The target is a DinB-like domain-containing protein from Bacillota.

Target sequence: MSTRKEILLTQLRACQNQDGWFAPLSIVLRGLTAEQAAKRGGQSENSIIGIVHHLVFWNERYLQKFKQGFVSPLGISNAKTFKNIDSDEITEDWNNLRQRLDNVFAQWEEAISNCDEAKLDSRISPKSDEFWWSALAHLAIHNAYHIGQIVYIRKEQGLWKTWGNIG

Starting binder: SAEELARFIDLVEEFDVAAVKYSRYEEFGGSPKEMAALRKRMEALEVKIVALGQKIMRETGDPAIRQFVTENVEAVVRIMSQ

Modelled complex:
Amino acid sequence: MSTRKEILLTQLRACQNQDGWFAPLSIVLRGLTAEQAAKRGGQSENSIIGIVHHLVFWNERYLQKFKQGFVSPLGISNAKTFKNIDSDEITEDWNNLRQRLDNVFAQWEEAISNCDEAKLDSRISPKSDEFWWSALAHLAIHNAYHIGQIVYIRKEQGLWKTWGNIG
Amino acid sequence: SAEELARFIDLVEEFDVAAVKYSRYEEFGGSPKEMAALRKRMEALEVKIVALGQKIMRETGDPAIRQFVTENVEAVVRIMSQ
Repeated sequence: MSTRKEILLTQLRACQNQDGWFAPLSIVLRGLTAEQAAKRGGQSENSIIGIVHHLVFWNERYLQKFKQGFVSPLGISNAKTFKNIDSDEITEDWNNLRQRLDNVFAQWEEAISNCDEAKLDSRISPKSDEFWWSALAHLAIHNAYHIGQIVYIRKEQGLWKTWGNIG
Repeated sequence: SAEELARFIDLVEEFDVAAVKYSRYEEFGGSPKEMAALRKRMEALEVKIVALGQKIMRETGDPAIRQFVTENVEAVVRIMSQ
């Protein structure tokens, strides 16, 4: 495995489920009820559910493009990707959303592990000047950025215990 | 025609590159000048995508092509209305 693949996989795992310099999603989302995850501050802030939807949206979209070479054009504004859950089945919907998050990260691990170096050096689209190695690095940064936001929301709500959660 | 479908796909991909970049600026903040330029480019591409897409939808005998083109035109129109 190339050094570039090792770096990209290290970043992906650091965000998903491996301890490192900050708590991964598996820890950051641990113990949240659907009601806790749906809460928003009074300051037009996104809920944790909204942030997780946004992460799933972008990770699934880039994964489809990586694997299939194309994806339907963007059909919603960025603000609408932060969708909350307001259904009577909020606990089941929250569990399903977390499962989608786990699934997209597992598929990314497989996709990066199995791709050749030529894929990483290819453009993400014929119409883009961005290469896959750069896009994947930015995707990892985007995941970490929002993990930080989730931790901050949990701290504001008094749902973050320092004894078990570093970073 | 096959050439027209290939051009439609090129326009849609060009639109998507601009739309994704615009979405990044919406989320993280960006240059108002660059955002305005991207919006203007997306508007110009929308006009071409709708016109060519409607032509293909009228002329194709293939239901799968019609569905594909319809879905892509609808996605472009939907985001531009937001």

All structures and binding outcomes here are computed, and none has been tested experimentally.

Imagine the starting binder with S23Y/E26G. In its first helix, S23 rests against target W58 and E26 against target N78. How would affinity compare?

Result: Much lower predicted affinity. Y23 meets target S77 instead, G26 makes no steady contact, and binder R24 and E27 lose polar contacts. The bulky ring may displace the helix, while glycine may weaken it.

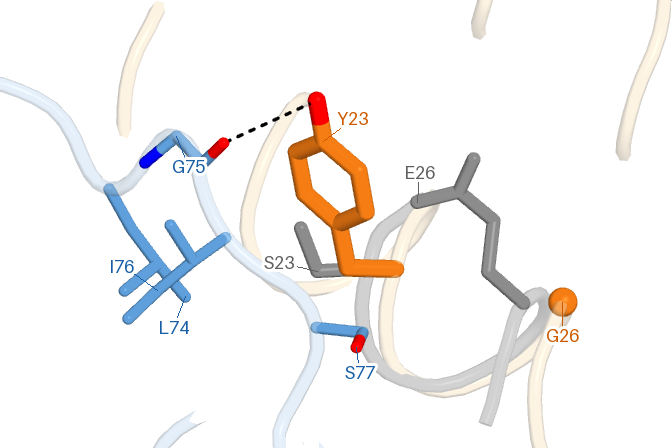
S23Y/E26G near target L74 to S77, with old side chains in gray, new ones in orange and target residues in blue. The close-ups each come from a single predicted structure, whose polar contacts are dashed; the discussion ignores those that don't recur across predictions.

Does V12L/E13Y/R78S/I79N compromise binding? In helix 1, V12 touches target P73, and E13 touches target S125 and K127. In helix 3, R78 hydrogen-bonds to the target's G75 backbone and I79 lies along its L74 to I76.

Result: No, predicted binding strengthens, and this becomes the running best. L12 and Y13 both reach target F70, S78 keeps the G75 bond, and N79 hydrogen-bonds to the target backbone at L74 and G75. Burying an aromatic ring and pairing exposed backbone could both help, but the four mutations share the credit.

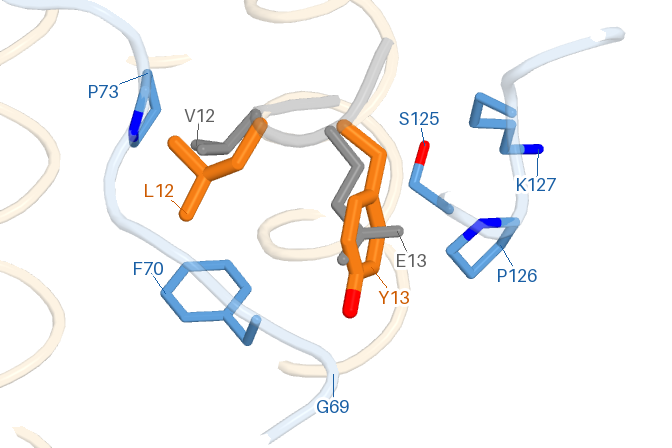
V12L and E13Y beside target F70, P73 and S125 to K127.

Would R24L/Q82W tighten or loosen the running best's grip? R24 hydrogen-bonds to target Y62 and forms a salt bridge with target E130. The terminal Q82 hydrogen-bonds to target G75 and S77.

Result: Loosen it greatly, the prediction says. L24 finds no steady partner and W82 only leans on target K80. Trading polar bonds for poorly buried hydrophobic groups is a plausible cause.

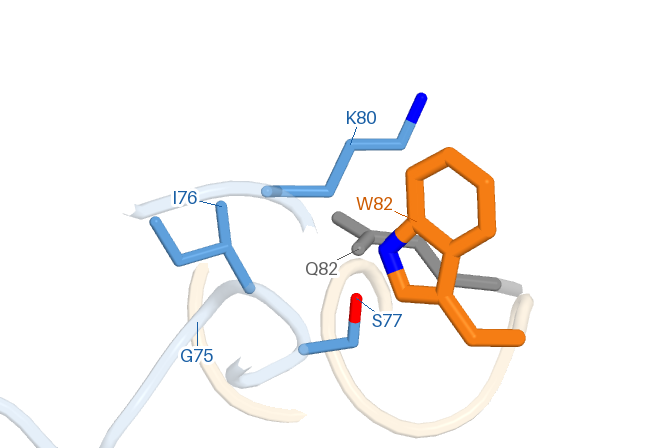
Q82W near target G75, I76, S77 and K80.

Should we expect L12Y/F15N to leave binding intact or change it? L12 covers target F70 and P73, and F15 also sits against that proline.

Result: Change it, much for the worse in the prediction. Y12 gains backbone hydrogen bonds to target V71 and S72, but N15 loses steady contact and binder D16 lets go of target P73 and L74. The new bonds apparently cannot repay the disturbed packing around the proline.

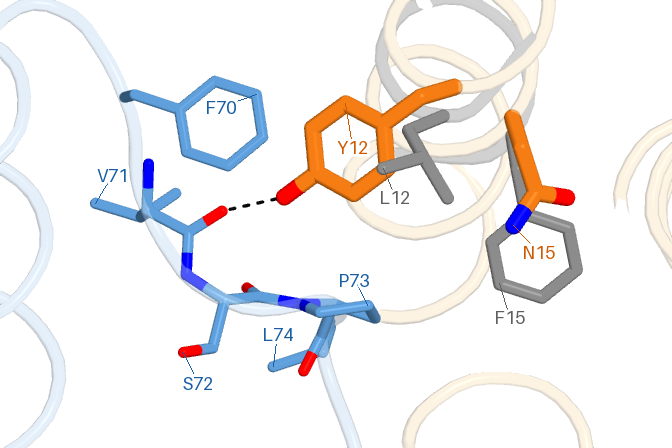
L12Y/F15N along target F70 to L74.

Picture the running best with D10L/L12M, where D10 touches target K127 and L12 target F70 and P73. How would affinity compare?

Result: Lower predicted affinity. L10 still touches the lysine but offers it no opposite charge, and M12 keeps only P73. Flexible methionine may fill this spot less well than leucine.

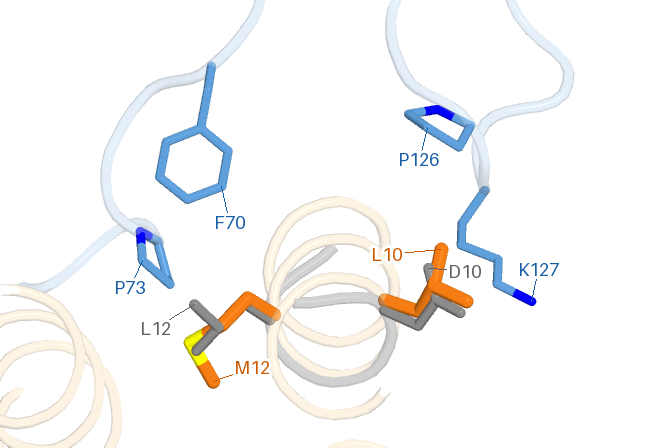
D10L/L12M near target F70, P73 and K127.

Is binding compromised by L12N/D16E/E26P/E27V? L12 sits on target F70 and P73, and D16 pairs with target R61. E26 hydrogen-bonds to the target's N78 backbone, and E27 to its H54 and H146.

Result: Yes, predicted binding is badly compromised. E16 adds a salt bridge to target K65, but N12 loses F70, and neither P26 nor V27 holds a steady contact. Valine cannot hydrogen-bond to histidines, and proline probably distorts the helix.

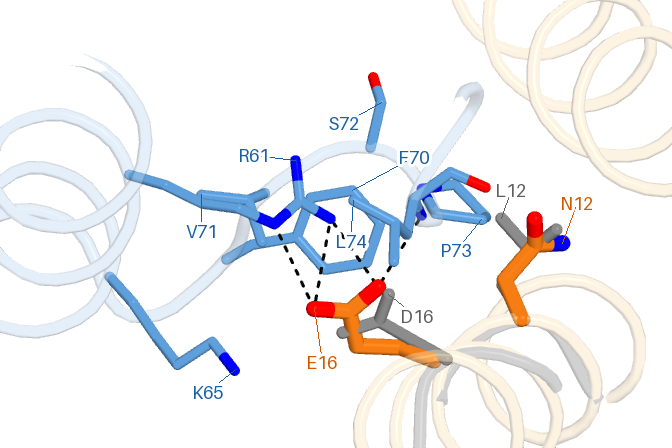
L12N and D16E near target R61, K65, F70 and P73.

Does L12I/V76Q make the grip tighter or looser? Both L12 and helix 3's V76 press on target P73, with L12 also on target F70.

Result: Far looser, as modelled. Both replacements keep those partners, yet binder D16 and S78 lose their hydrogen bonds to the target backbone. Isoleucine's different branching or glutamine's polarity may unsettle the fit.

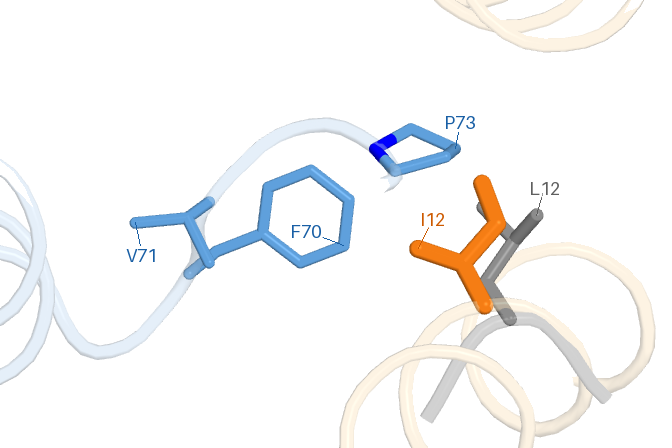
L12I beside target F70, V71 and P73.

Will Y13E/R24H alter binding or leave it alone? Y13 lies across target F70 and S125 to K127, while R24 bonds to target Y62 and E130.

Result: Leave it about the same by prediction, so the running best stays. E13 pairs with target K65 and hydrogen-bonds to target S125, while H24 only grazes target W58 and Y62. Either the changes offset each other or neither old side chain is essential, which cautions against blaming R24L alone in round three.

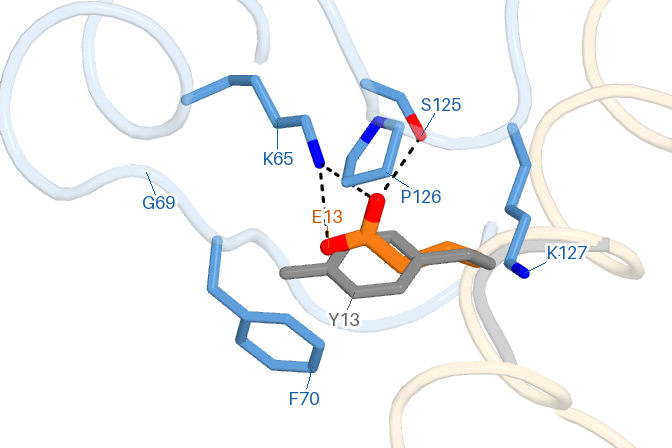
Y13E among target K65, F70 and S125 to K127.

Suppose the running best carries D16E/S23E/F28H/A75G. D16 pairs with target R61, S23 contacts target W58 and N78, F28 rests on target Y145, and A75 skims target P73 to G75. How would affinity compare?

Result: Much lower predicted affinity. No reliable binding arrangement emerges, so contacts cannot explain the drop. A charge beside the tryptophan and a glycine within helix 3 are possible liabilities.

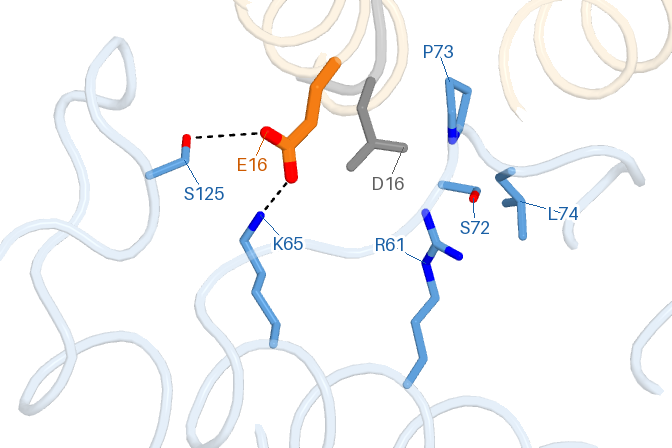
D16E near target R61, K65, P73 and L74.

Would E26D/E27G/F68I/Q82L compromise binding? E26 holds target N78, E27 target H54 and H146, and Q82 target G75 and S77. F68, in helix 3, meets target F70.

Result: Yes, severely, according to the prediction. D26, G27 and I68 all lack steady contacts, and L82 packs against target I76, S77 and K80 without hydrogen bonding. The shorter side chains probably cannot reach their old partners.

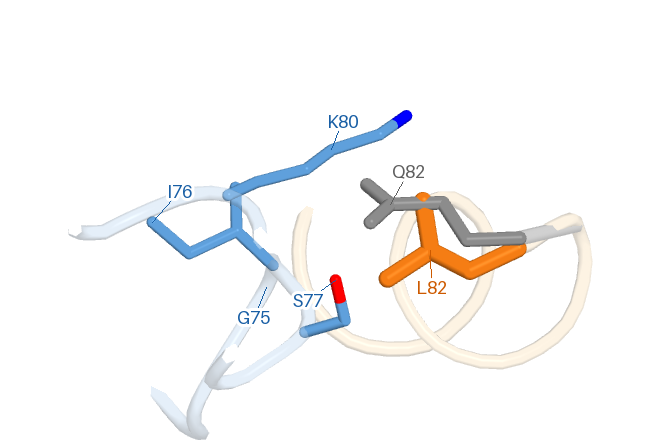
Q82L beside target I76, S77 and K80.

Would E14Y/E26F/S78A/N79H tighten or loosen the hold? E14 touches target K127. E26, S78 and N79 hydrogen-bond to the target backbone along L74, G75 and N78.

Result: Loosen it sharply, in the model. Y14 stays on the lysine and H79 bonds to the target backbone at L74 and I76, but F26 and A78 hardly touch the target. Their side chains cannot hydrogen-bond, a likely cost along this loop.

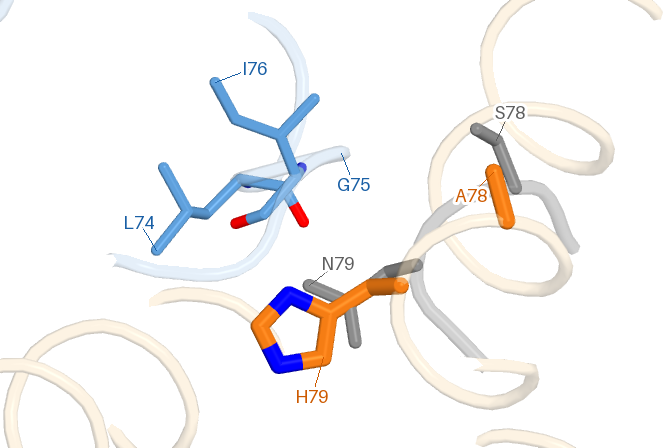
S78A and N79H against target L74, G75 and I76.

Should V17D/S23A leave binding intact or change it? V17 sits against target K127 and S128. S23 touches target W58 and hydrogen-bonds to target N78.

Result: Change it for the better, by prediction, making this the new running best. D17 forms a salt bridge with target K65 and a hydrogen bond with target S125, and binder E14 now pairs with target K127. A23 nestles against target W58 and N78. An acid plausibly suits this lysine-rich patch better than valine, and alanine favors a helix, though neither was tried alone.

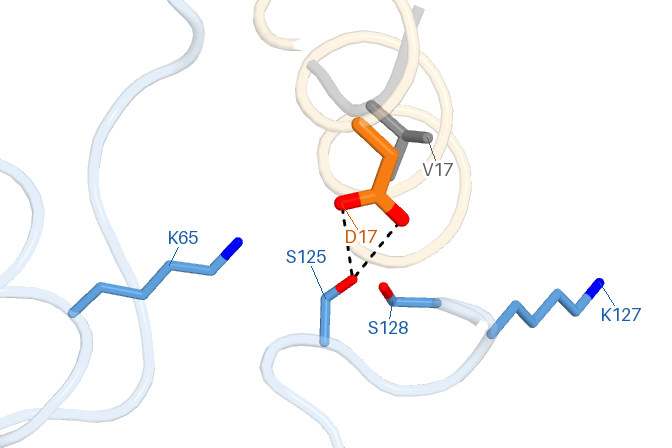
V17D among target K65, S125, K127 and S128.

Imagine adding F68Y/N79D to this running best. F68 contacts target F70, and N79 bonds to the target backbone at L74 and G75. How would affinity compare?

Result: Far lower predicted affinity. Y68 only brushes F70, D79 loses the hydrogen bonds, and the salt bridges from binder E14 and D17 disappear. Unlike asparagine, a charged aspartate side chain cannot donate a hydrogen bond, which may matter here.

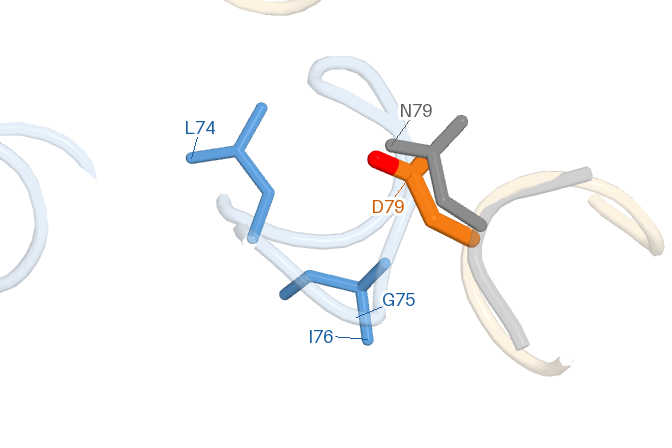
N79D beside target L74, G75 and I76.

Does binding suffer with D16Y/A23M/E26Q/F28W? D16 pairs with target R61, A23 fits against target W58 and N78, E26 bonds to that N78, and F28 rests on target H142 and Y145.

Result: Yes, predicted binding suffers heavily. M23 spreads onto target F57, L74 and S77, but Y16 gives up the salt bridge, Q26 scarcely makes contact and W28 has no steady partner. Binder L12, F15 and A19 also lose packing, suggesting that the added bulk shifts helix 1.

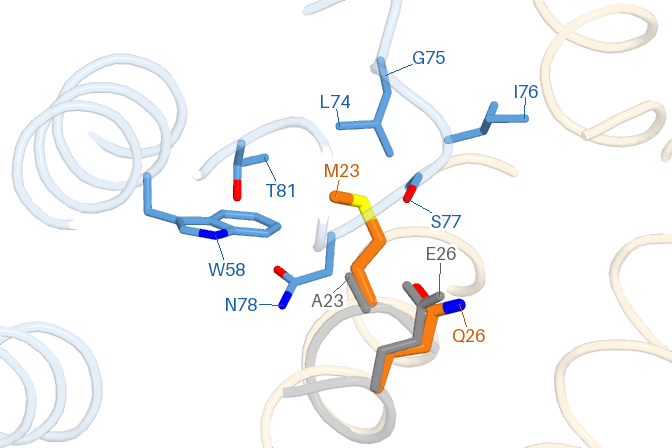
A23M and E26Q near target W58, L74, S77 and N78.

Would D17Y/R24K/S78H/N79L firm up or weaken the grip? D17 bonds to target K65 and S125, R24 to target E130, and S78 and N79 to the target's L74 and G75 backbone.

Result: Weaken it, the model predicts. K24 and H78 preserve their predecessors' bonds, and Y17 finds target S128 and D129. The likelier costs are position 17's lost salt bridge and position 79's lost hydrogen bond to L74.

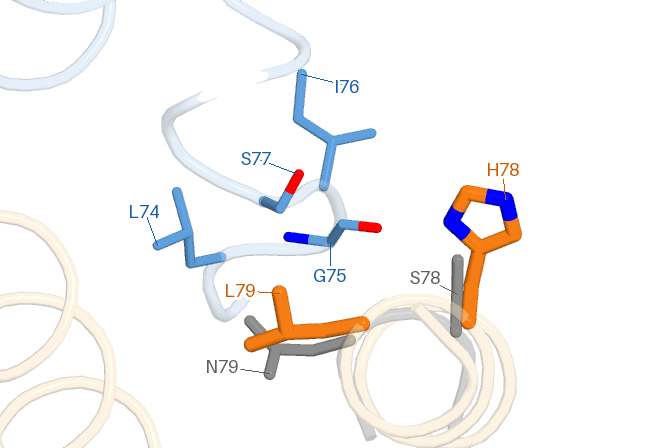
S78H and N79L along target L74 to S77.

Should we expect binding to hold steady or shift with D17T/A19I/N79I/Q82Y? D17 pairs with target K65, A19 and N79 contact target L74, and Q82 hydrogen-bonds to target K80.

Result: Shift, with a steep predicted decline. The complex cannot be modelled with confidence, leaving no contacts to interpret. Isoleucine at 79 was accommodated in the starting binder, so it seems unlikely to be the whole cause.

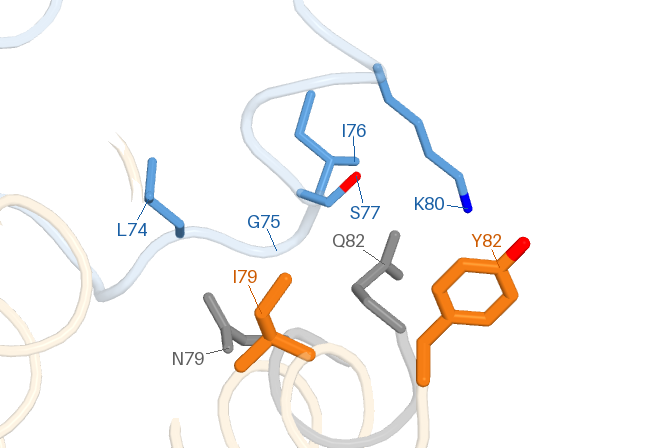
N79I and Q82Y near target L74 to S77 and K80.

Consider the running best with F15L/V20L, where F15 lies on target P73 and V20 on target W58. How would affinity compare?

Result: Much lower predicted affinity. L20 extends to target Y62, but L15 nearly loses P73, and binder D16 comes away from target P73 and L74. Even swaps among hydrophobic residues seem able to upset this close fit.

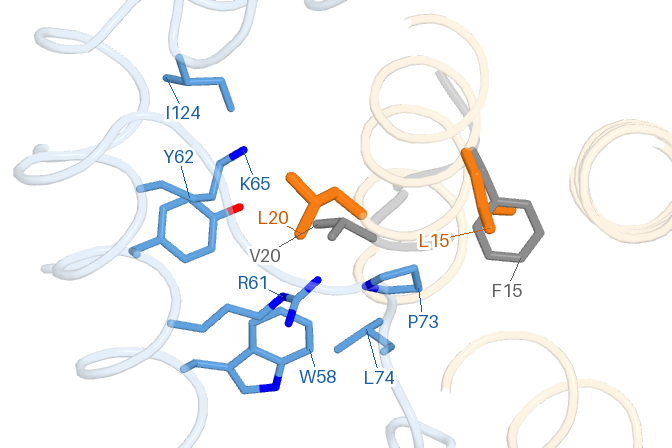
F15L/V20L near target W58, Y62, P73 and L74.

The best design overall comes from round twelve. It carries V12L/E13Y/V17D/S23A/R78S/I79N and is predicted to bind far better than the start, with a confidently modelled interface.

Final binder: SAEELARFIDLLYEFDDAAVKYARYEEFGGSPKEMAALRKRMEALEVKIVALGQKIMRETGDPAIRQFVTENVEAVVSNMSQ

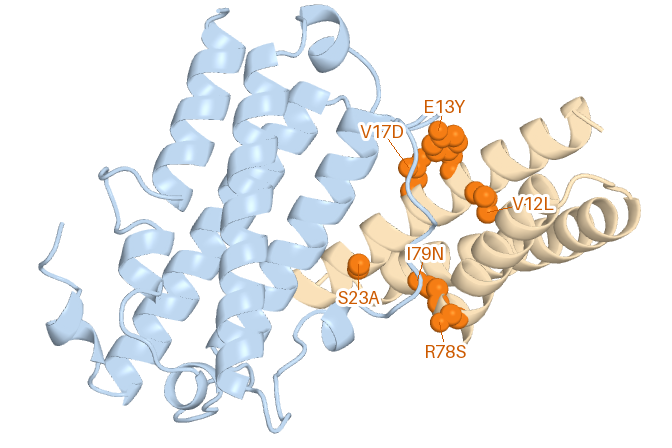
The final complex, with the target pale blue, the binder pale orange and side chains that differ from the start as orange spheres.

So what does this target want? The predictions favor well-fitted hydrophobic cover for its F70 and P73, supplied by binder L12, F15, F68 and V76, and compact residues at binder 19, 20 and 23 against its L74 and W58. They favor acids at binder 14, 16 and 17, facing target K127, R61 and K65. At the end of helix 1, they favor E26 reaching target N78, E27 bonding to target H54 and H146, and F28 resting on target H142 and Y145. Along the target loop from L74 to K80, they favor neutral hydrogen-bonding side chains like binder S78, N79 and Q82. Binder positions 13 and 24 appear more forgiving.

The predictions disfavor bulk at binder 23, glycine or proline in the contacting helices, and swapping hydrogen-bonding side chains for hydrophobic ones. Every round changed several residues, so these preferences are inferences from combinations, and a new local contact often came with losses elsewhere.